Biochemist: The target is a DUF222 domain-containing protein from Gordonia: MTPAELLAYAQQLLRGLGDTTSGNASRLAAVVARQALEACVDERCAAVDAQCDGATMRSRLAILKSLDDRDSADRLASLWNQLSASCHQHAYELSPTVGEVRALCEGVAVALEKCPSG

The starting nanobody, numbered sequentially along its chain, is: DVQLVESGGGLVQAGGSLRLSCAASGFTVSDYTMYWGRQAPGKGREWVSGIWAGEGVTAYASSVKGRFTISRDNAKNTLYLQMNNLKPEDTALYYCAKPKSEGASPRFSDDLNYWGQGTQVTVSS

This is the structural model for those sequences.
């Protein structure tokens, strides 16, 4: 799936839900939105001709900070960090609110405008 | 004063290997993103490889991936480029670069980098 298709799916998961709602739908939407962002990061790395097989996403974001437009790379890194927190690494953490994830999806949509495929 | 001095270039046959060195002074190489660039006759500067500050994640241009390896020796404050399976199209002046600030790139040929004077690599058929 393209980054834009992944983001559309994340937004669909949130459709019709109130901003203060939290639960599996908002967490799943955050996971899918992060996948969209990660796909965009990989496309941006290819566009700047940076082959970094095996690098973590944190490392790929650091590479883009050096080789790509700094403001765009900083925005990608900020969104990725926020989405990673929203995906919850631990089973006992509360799910993010729909309003929080919807705002992050809007940020990802802006970031995708600079992505080669989306 | 930041100073970068490249060495290790020379004439080599296609398929051969060379190891370039970039001796740095005035800063600690592991504290900064460092990269190699090259410039062939009649062409602009081309990014080749980079190694990032801290744990040293590496990245390569597609034209050299799998053939070149960037590394550093923090005890010697030196950056290296191991070049294997050299091709005539690798013929260029090779230089190391240190950004003056985060985000600078040799690909853009701007004044945001410190550059060495370069070392010539010539690959014959």
């Amino acid at each position: 799936m393209t980054p834009a298709e992944l983001l559309a799916y994340a937004q669909q998961l949130l459709r019709g839900l109130g901003d203060t709602t939290s639960g599996n739908a908002s967490r799943l939407a955050a996971v899918v939105a992060r996948q969209a962002l990660e796909a965009c990061v990989d496309e941006r790395c290819a566009a700047v001709d940076a082959q970094c097989d095996g690098a973590t996403m944190r490392s790929r974001l650091a590479i883009l900070k050096s080789l790509d437009d700094r403001d765009s790379a900083d925005r990608l890194a900020s969104l990725w960090n926020q989405l990673s927190a929203s995906c919850h690494q631990h089973a006992y953490e509360l799910s993010p609110t729909v309003g929080e994830v919807r705002a992050l999806c809007e940020g990802v949509a802006v970031a995708l405008e600079k992505c080669p495929s989306g | 004063d930041v100073q970068l001095v490249e060495s290790g270039g020379g004439l080599v046959q296609a398929g051969g290997s060379l190891r370039l060195s970039c001796a740095a002074s005035g800063f600690t190489v592991s504290d900064y993103t460092m990269y190699w660039g090259r410039q062939a006759p009649g062409k602009g500067r081309e990014w080749v490889s980079g190694i990032w500050a801290g744990e040293g994640v590496t990245a390569y241009a597609s034209s050299v991936k799998g053939r070149f390896t960037i590394s550093r020796d923090n005890a010697k404050n030196t950056l290296y480029l191991q070049m294997n399976n050299l091709k005539p199209e690798d013929t260029a002046l090779y230089y190391c670069a240190k950004p003056k600030s985060e985000g600078a790139s040799p690909r853009f040929s701007d004044d945001l980098n410190y550059w060495g004077q370069g070392t010539q690599v010539t690959v014959s058929s």

Structural biologist: Every structure and outcome here is a computed prediction, plausible but unconfirmed by measurement.

Biochemist: What happens when the binder takes Thr33 to Ile, Ala59 to Val and Gly103 to Ala, one edit in each CDR?

Structural biologist: Predicted affinity falls sharply. The original residues only graze the target, Ala59 near its Ala50 and Ile63. The mutant has no reliable pose, so crowding by the larger side chains is only a guess.

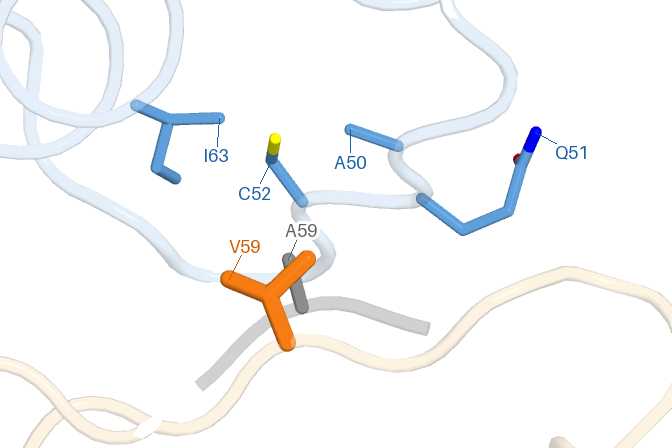
Ala59 to Val near target Ala50, Gln51, Cys52 and Ile63, with the old side chain gray, the new orange and target residues blue. These views use one predicted model apiece and draw its polar contacts as dashes; the text counts only contacts that most of the models share.

Biochemist: And Trp52 to Phe, Ser105 to Gln and Phe108 to Ser?

Structural biologist: That mutant is predicted to bind far worse, and cannot be placed with confidence. In CDR2, Trp52 lies against target Ala62, Ile63, Ser66 and Leu67, hydrogen-bonding to Ser66 and the Ala62 backbone. Phe lacks the indole NH, which may matter, though the two CDR3 edits could contribute.

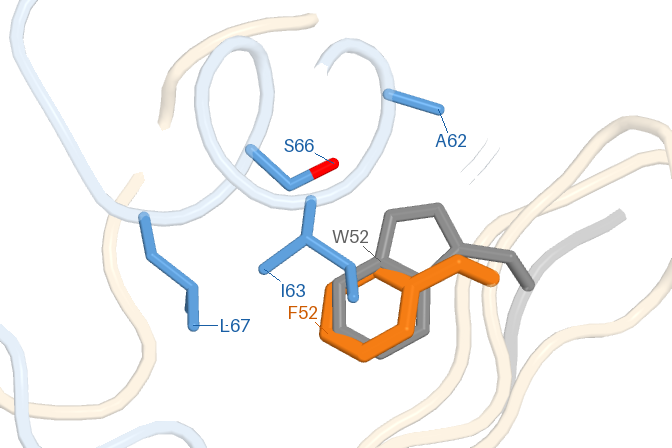
Trp52 to Phe beside target Ala62, Ile63, Ser66 and Leu67.

Biochemist: What about Gly103 to Asp, Pro106 to Leu and Phe108 to Glu, all in CDR3?

Structural biologist: Predicted affinity rises, and this becomes the running best. The old residues make little contact. Now Asp103 forms a salt bridge with target Arg70, and Glu108 hydrogen-bonds to that arginine's backbone, despite the like charge of target Asp69 nearby. Leu106 rests on target Ser66 and Leu67 and makes a backbone hydrogen bond with Ser66, perhaps using the NH that proline lacks. No single edit can take the credit.

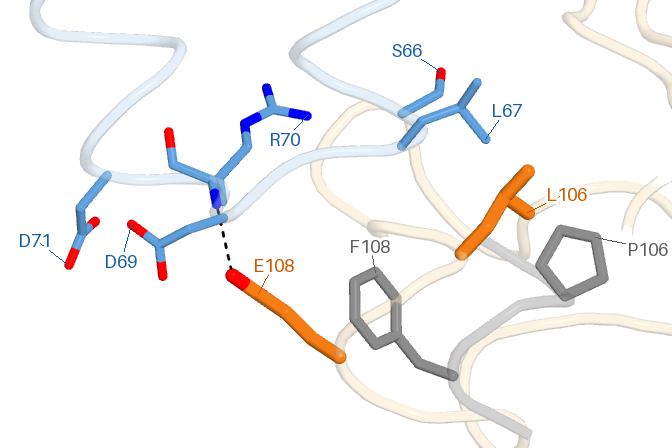
Phe108 to Glu and Pro106 to Leu near target Ser66, Leu67, Asp69 and Arg70, with the old binder laid onto the new pose.

Biochemist: Thr33 to Lys, Trp52 to Met and Ala59 to Phe?

Structural biologist: Predicted affinity drops far below the running best. Lys33 hydrogen-bonds to target Ser66 and Phe59 adds hydrophobic contact, but Met52 makes none of tryptophan's hydrogen bonds. The binder's Asp103 also trades target Arg70 for target Lys65 as its salt-bridge partner. The losses may outweigh the gains.

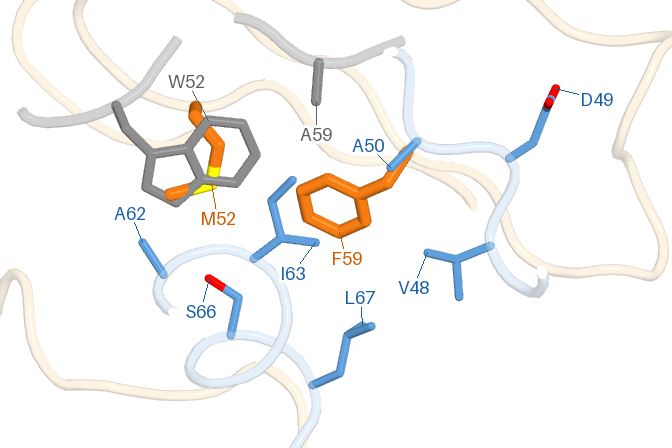
Trp52 to Met and Ala59 to Phe near target Ala50, Ala62, Ile63, Ser66 and Leu67.

Biochemist: How do Thr33 to Val, Ala59 to Pro and Asp103 to Phe fare?

Structural biologist: The mutant is predicted to bind much worse, with no dependable pose. Phe cannot keep the salt bridge to target Arg70, and proline may distort CDR2, but these effects cannot be separated.

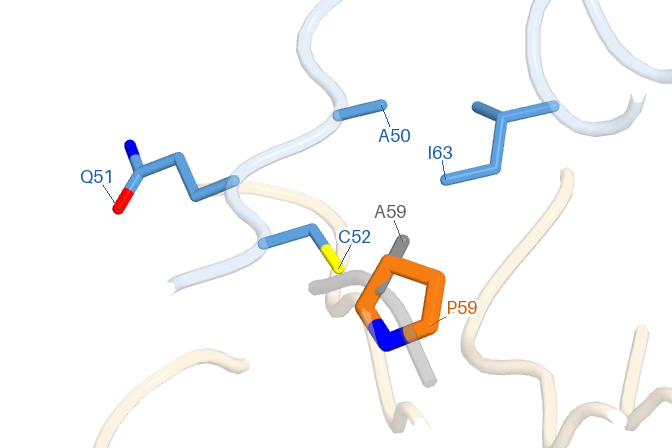
Ala59 to Pro near target Ala50, Gln51, Cys52 and Ile63.

Biochemist: What does Val57 to Ile do alone?

Structural biologist: It lowers predicted affinity. This CDR2 valine touches target Ser59 and Ile63, while isoleucine keeps only Ser59. The longer side chain apparently fits less well against the helix.

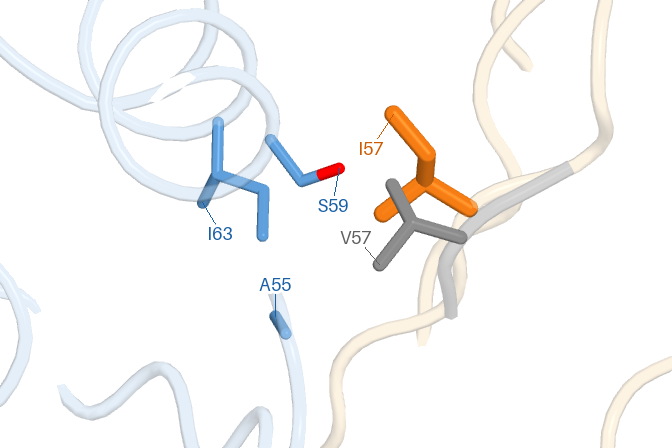
Val57 to Ile beside target Ala55, Ser59 and Ile63.

Biochemist: And Glu55 to Asp, in the same loop?

Structural biologist: Predicted affinity falls steeply. The side chain shortens and keeps its charge, but either residue merely brushes target Ser59, so the contacts do not explain it.

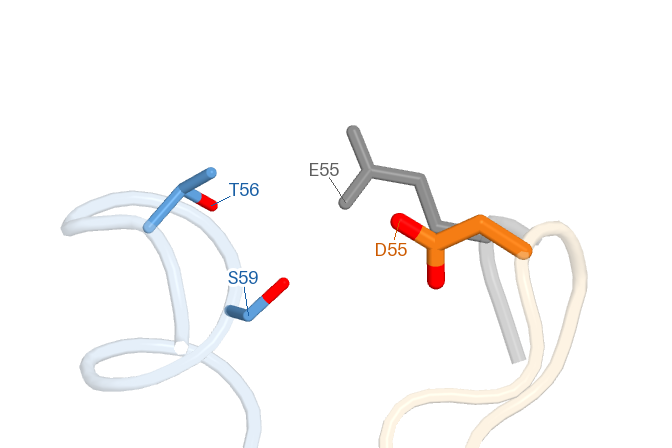
Glu55 to Asp near target Thr56 and Ser59.

Biochemist: Trp52 to Tyr, Glu55 to Asn and Arg107 to Tyr?

Structural biologist: This mutant is predicted to bind far worse, and its placement is uncertain. It gives up the indole on the target's helix, along with Arg107, which hydrogen-bonds to the backbone of target Val48 and touches Leu67. Any of the three edits could be responsible.

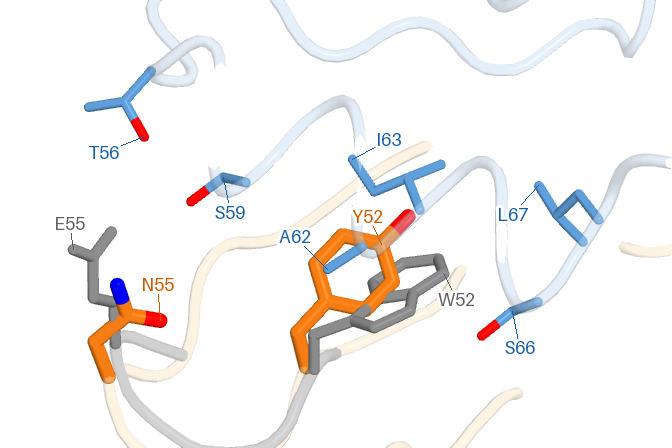
Trp52 to Tyr and Glu55 to Asn near target Ser59, Ala62, Ile63 and Ser66, with the mutant laid onto the earlier design's pose.

Biochemist: What about Gly54 to Ile in CDR2?

Structural biologist: Predicted affinity rises, and Ile54 joins the running best. Glycine has no lasting contact, whereas isoleucine lies against target Arg58. Arginine's long hydrocarbon stem probably offers it a nonpolar surface.

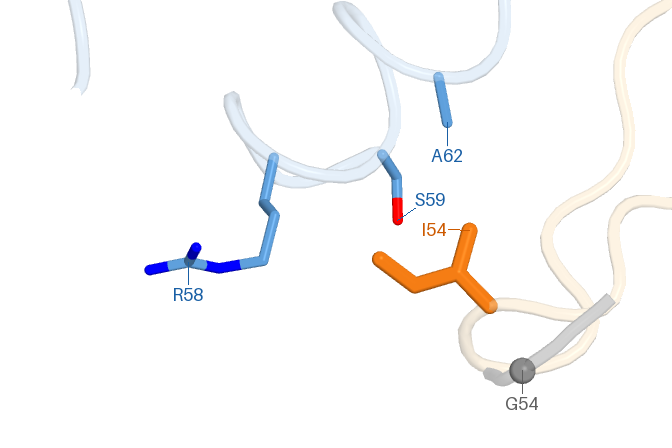
Gly54 to Ile beside target Arg58, Ser59 and Ala62.

Biochemist: Thr58 to Val, Asp103 to Leu and Ala104 to Leu?

Structural biologist: There is a large fall in predicted affinity. Binder positions 58 and 104 hardly reach the target before or after. Leu103 still touches target Arg70 but cannot pair with its charge, a likely cause that this mutant does not isolate.

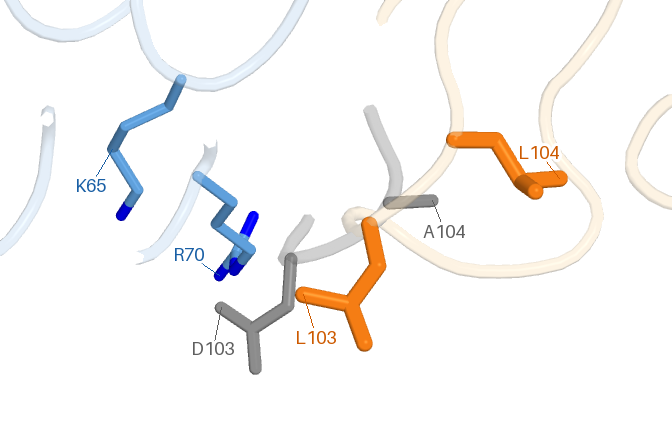
Asp103 to Leu and Ala104 to Leu near target Lys65 and Arg70.

Biochemist: And Arg107 to Asn, in CDR3?

Structural biologist: It is predicted to bind much worse. Arginine spans target Val48 and Leu67, bonding to the Val48 backbone, while the shorter asparagine bonds to the Leu67 backbone instead. The salt bridge with target Arg70 also passes from binder Asp103 to Glu108. Arginine's reach seems to help seat the loop.

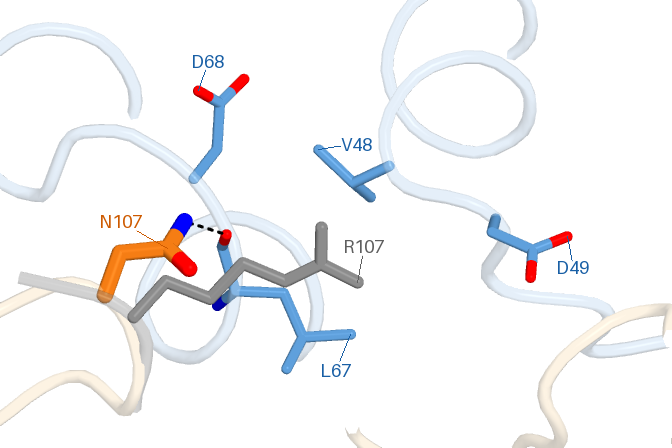
Arg107 to Asn near target Val48, Asp49, Leu67 and Asp68.

Biochemist: How does Val57 to Phe fare?

Structural biologist: Predicted affinity falls sharply. The ring keeps valine's partners and adds target Cys52 and Ala55, but the binder's framework Trp47 loses its hold on target Asp49. The extra bulk may shift the binder.

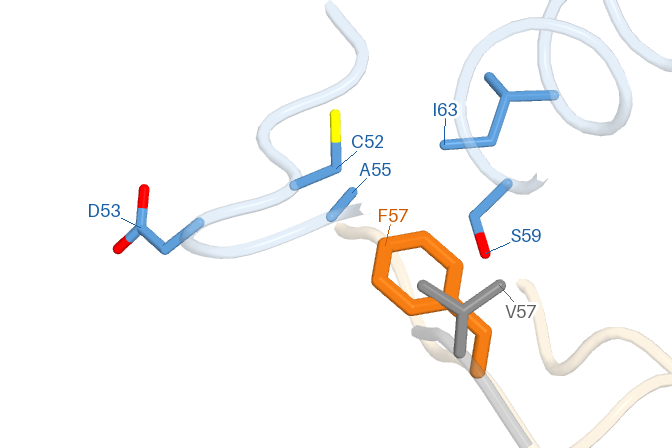
Val57 to Phe near target Cys52, Ala55, Ser59 and Ile63.

Biochemist: And Val57 to Trp?

Structural biologist: That too is predicted to bind far worse. No trustworthy pose emerges, though the result fits the idea of limited room by target Ser59 and Ile63.

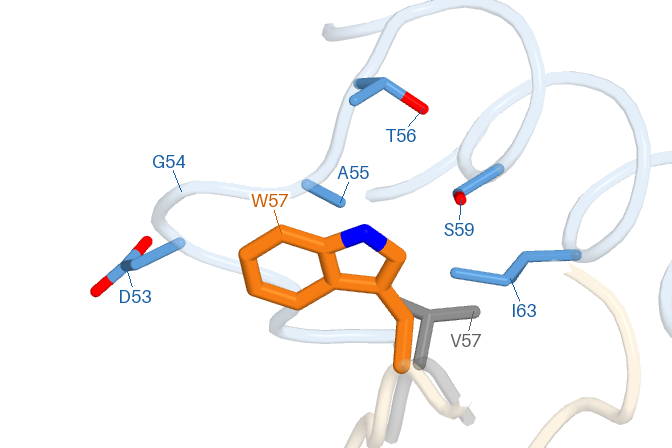
Val57 to Trp near target Asp53, Ala55, Ser59 and Ile63.

Biochemist: Glu102 to Asp, Asp103 to Tyr and Ala104 to Leu?

Structural biologist: Predicted affinity drops a long way. Binder positions 102 and 104 remain peripheral, and Tyr103 lies against target Lys65 and Arg70 without a salt bridge. The binder's Trp52 and Ser105 also lose hydrogen bonds to the target backbone, so the disturbance seems to spread.

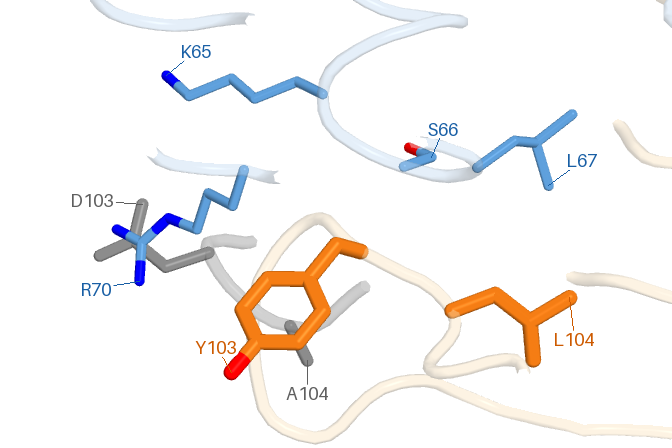
Asp103 to Tyr and Ala104 to Leu near target Lys65, Ser66, Leu67 and Arg70, with the old binder laid onto the new pose.

Biochemist: What about Tyr32 to Ala and Thr33 to Asn in CDR1, with Asn113 to Leu in CDR3?

Structural biologist: The mutant is predicted to bind better and becomes the running best. The contacts do not say why: position 33 still just skims target Ser66, and the other two have no steady partner. Elsewhere, binder Ser105 loses a hydrogen bond, and Arg107 nears the like charge of target Arg44.

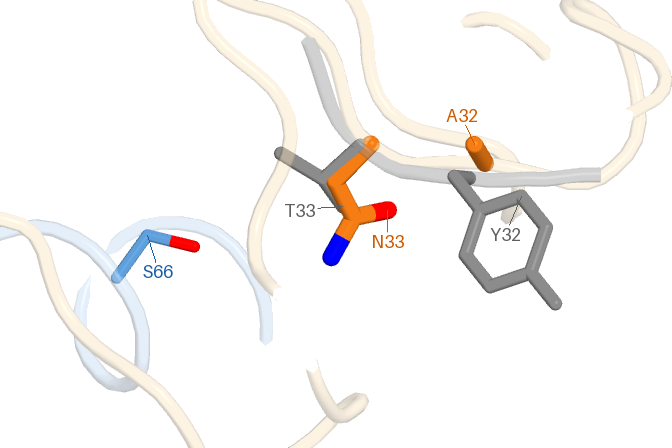
Thr33 to Asn and Tyr32 to Ala, shown with target Ser66.

Biochemist: Ile54 to Asp?

Structural biologist: Predicted affinity falls. Aspartate replaces the packing against target Arg58 with a salt bridge, while binder Glu55 loses its hydrogen bond to target Thr56. The ion pair may not repay the cost of shedding water.

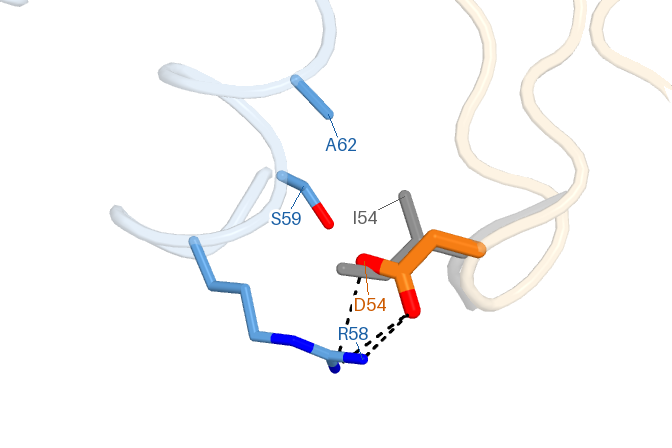
Ile54 to Asp beside target Arg58, Ser59 and Ala62.

Biochemist: Val57 to Pro, Asp103 to Glu and Ser105 to Ala?

Structural biologist: This mutant is predicted to bind far worse and finds no convincing pose. Proline could bend CDR2, glutamate could misplace the charge facing target Arg70, and alanine removes a hydroxyl beside target Ser66. Their shares are unknown.

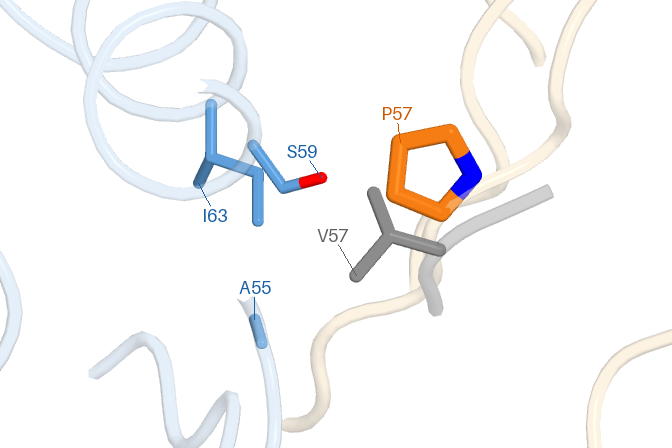
Val57 to Pro beside target Ala55, Ser59 and Ile63.

Biochemist: What does Val57 to Ile do in the current running best?

Structural biologist: Again, predicted affinity falls. Isoleucine keeps target Ala55 and Ser59 but loses Ile63, as before, suggesting that valine's shape suits this spot. In CDR3, Ser105 gains hydrogen bonds while Arg107 loses a salt bridge with target Asp68.

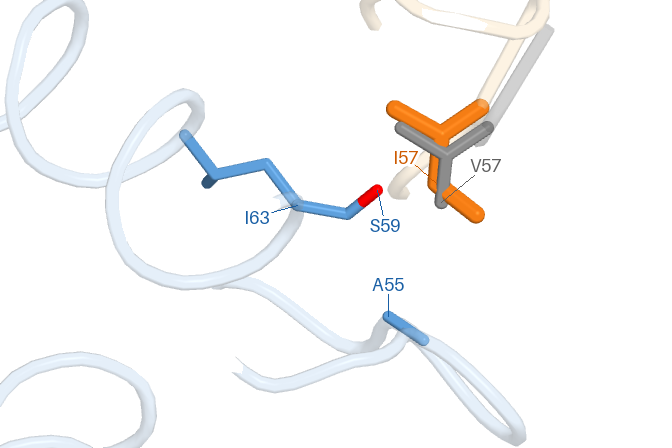
Val57 to Ile near target Ala55, Ser59 and Ile63.

Biochemist: Which design is best overall?

Structural biologist: The one carrying Tyr32 to Ala, Thr33 to Asn, Gly54 to Ile, Gly103 to Asp, Pro106 to Leu, Phe108 to Glu and Asn113 to Leu. It is predicted to bind far better than the start, with moderate confidence in its interface: DVQLVESGGGLVQAGGSLRLSCAASGFTVSDANMYWGRQAPGKGREWVSGIWAIEGVTAYASSVKGRFTISRDNAKNTLYLQMNNLKPEDTALYYCAKPKSEDASLRESDDLLYWGQGTQVTVSS

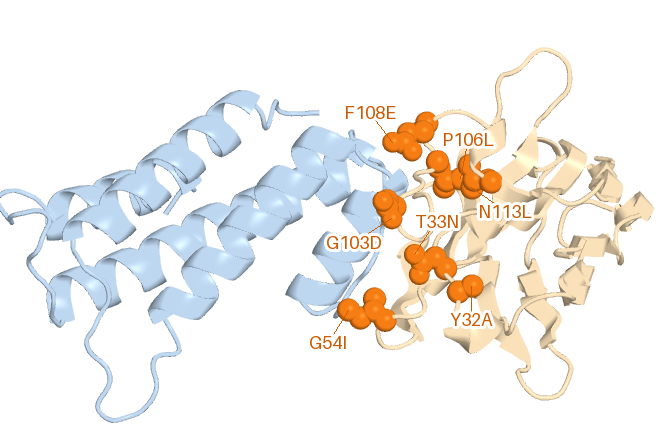
The whole final complex, with the target pale blue, the binder pale orange and side chains that differ from the start as orange spheres.

Biochemist: So what does this target want from a binder?

Structural biologist: The predictions favor a CDR2 fitted closely to the target helix from Arg58 to Leu67: nonpolar Ile54, compact Val57, Glu rather than Asp at 55, and a Trp52 that both packs and hydrogen-bonds. Framework Trp47, Tyr60 and Ser62, never edited, hold the target loop from Asp49 to Gln51.

In CDR3 they favor acidic Asp103 and Glu108 around target Arg70, Leu106 against target Leu67, and a long Arg107. The evidence for binder positions 52, 103, 106 and 108 comes only from combined edits, so it is less firm.

They disfavor enlarging Val57, shortening Glu55 or Arg107, putting Asp at 54, and probably replacing Trp52 or Asp103. An added contact or salt bridge does not ensure higher predicted affinity when contacts elsewhere give way.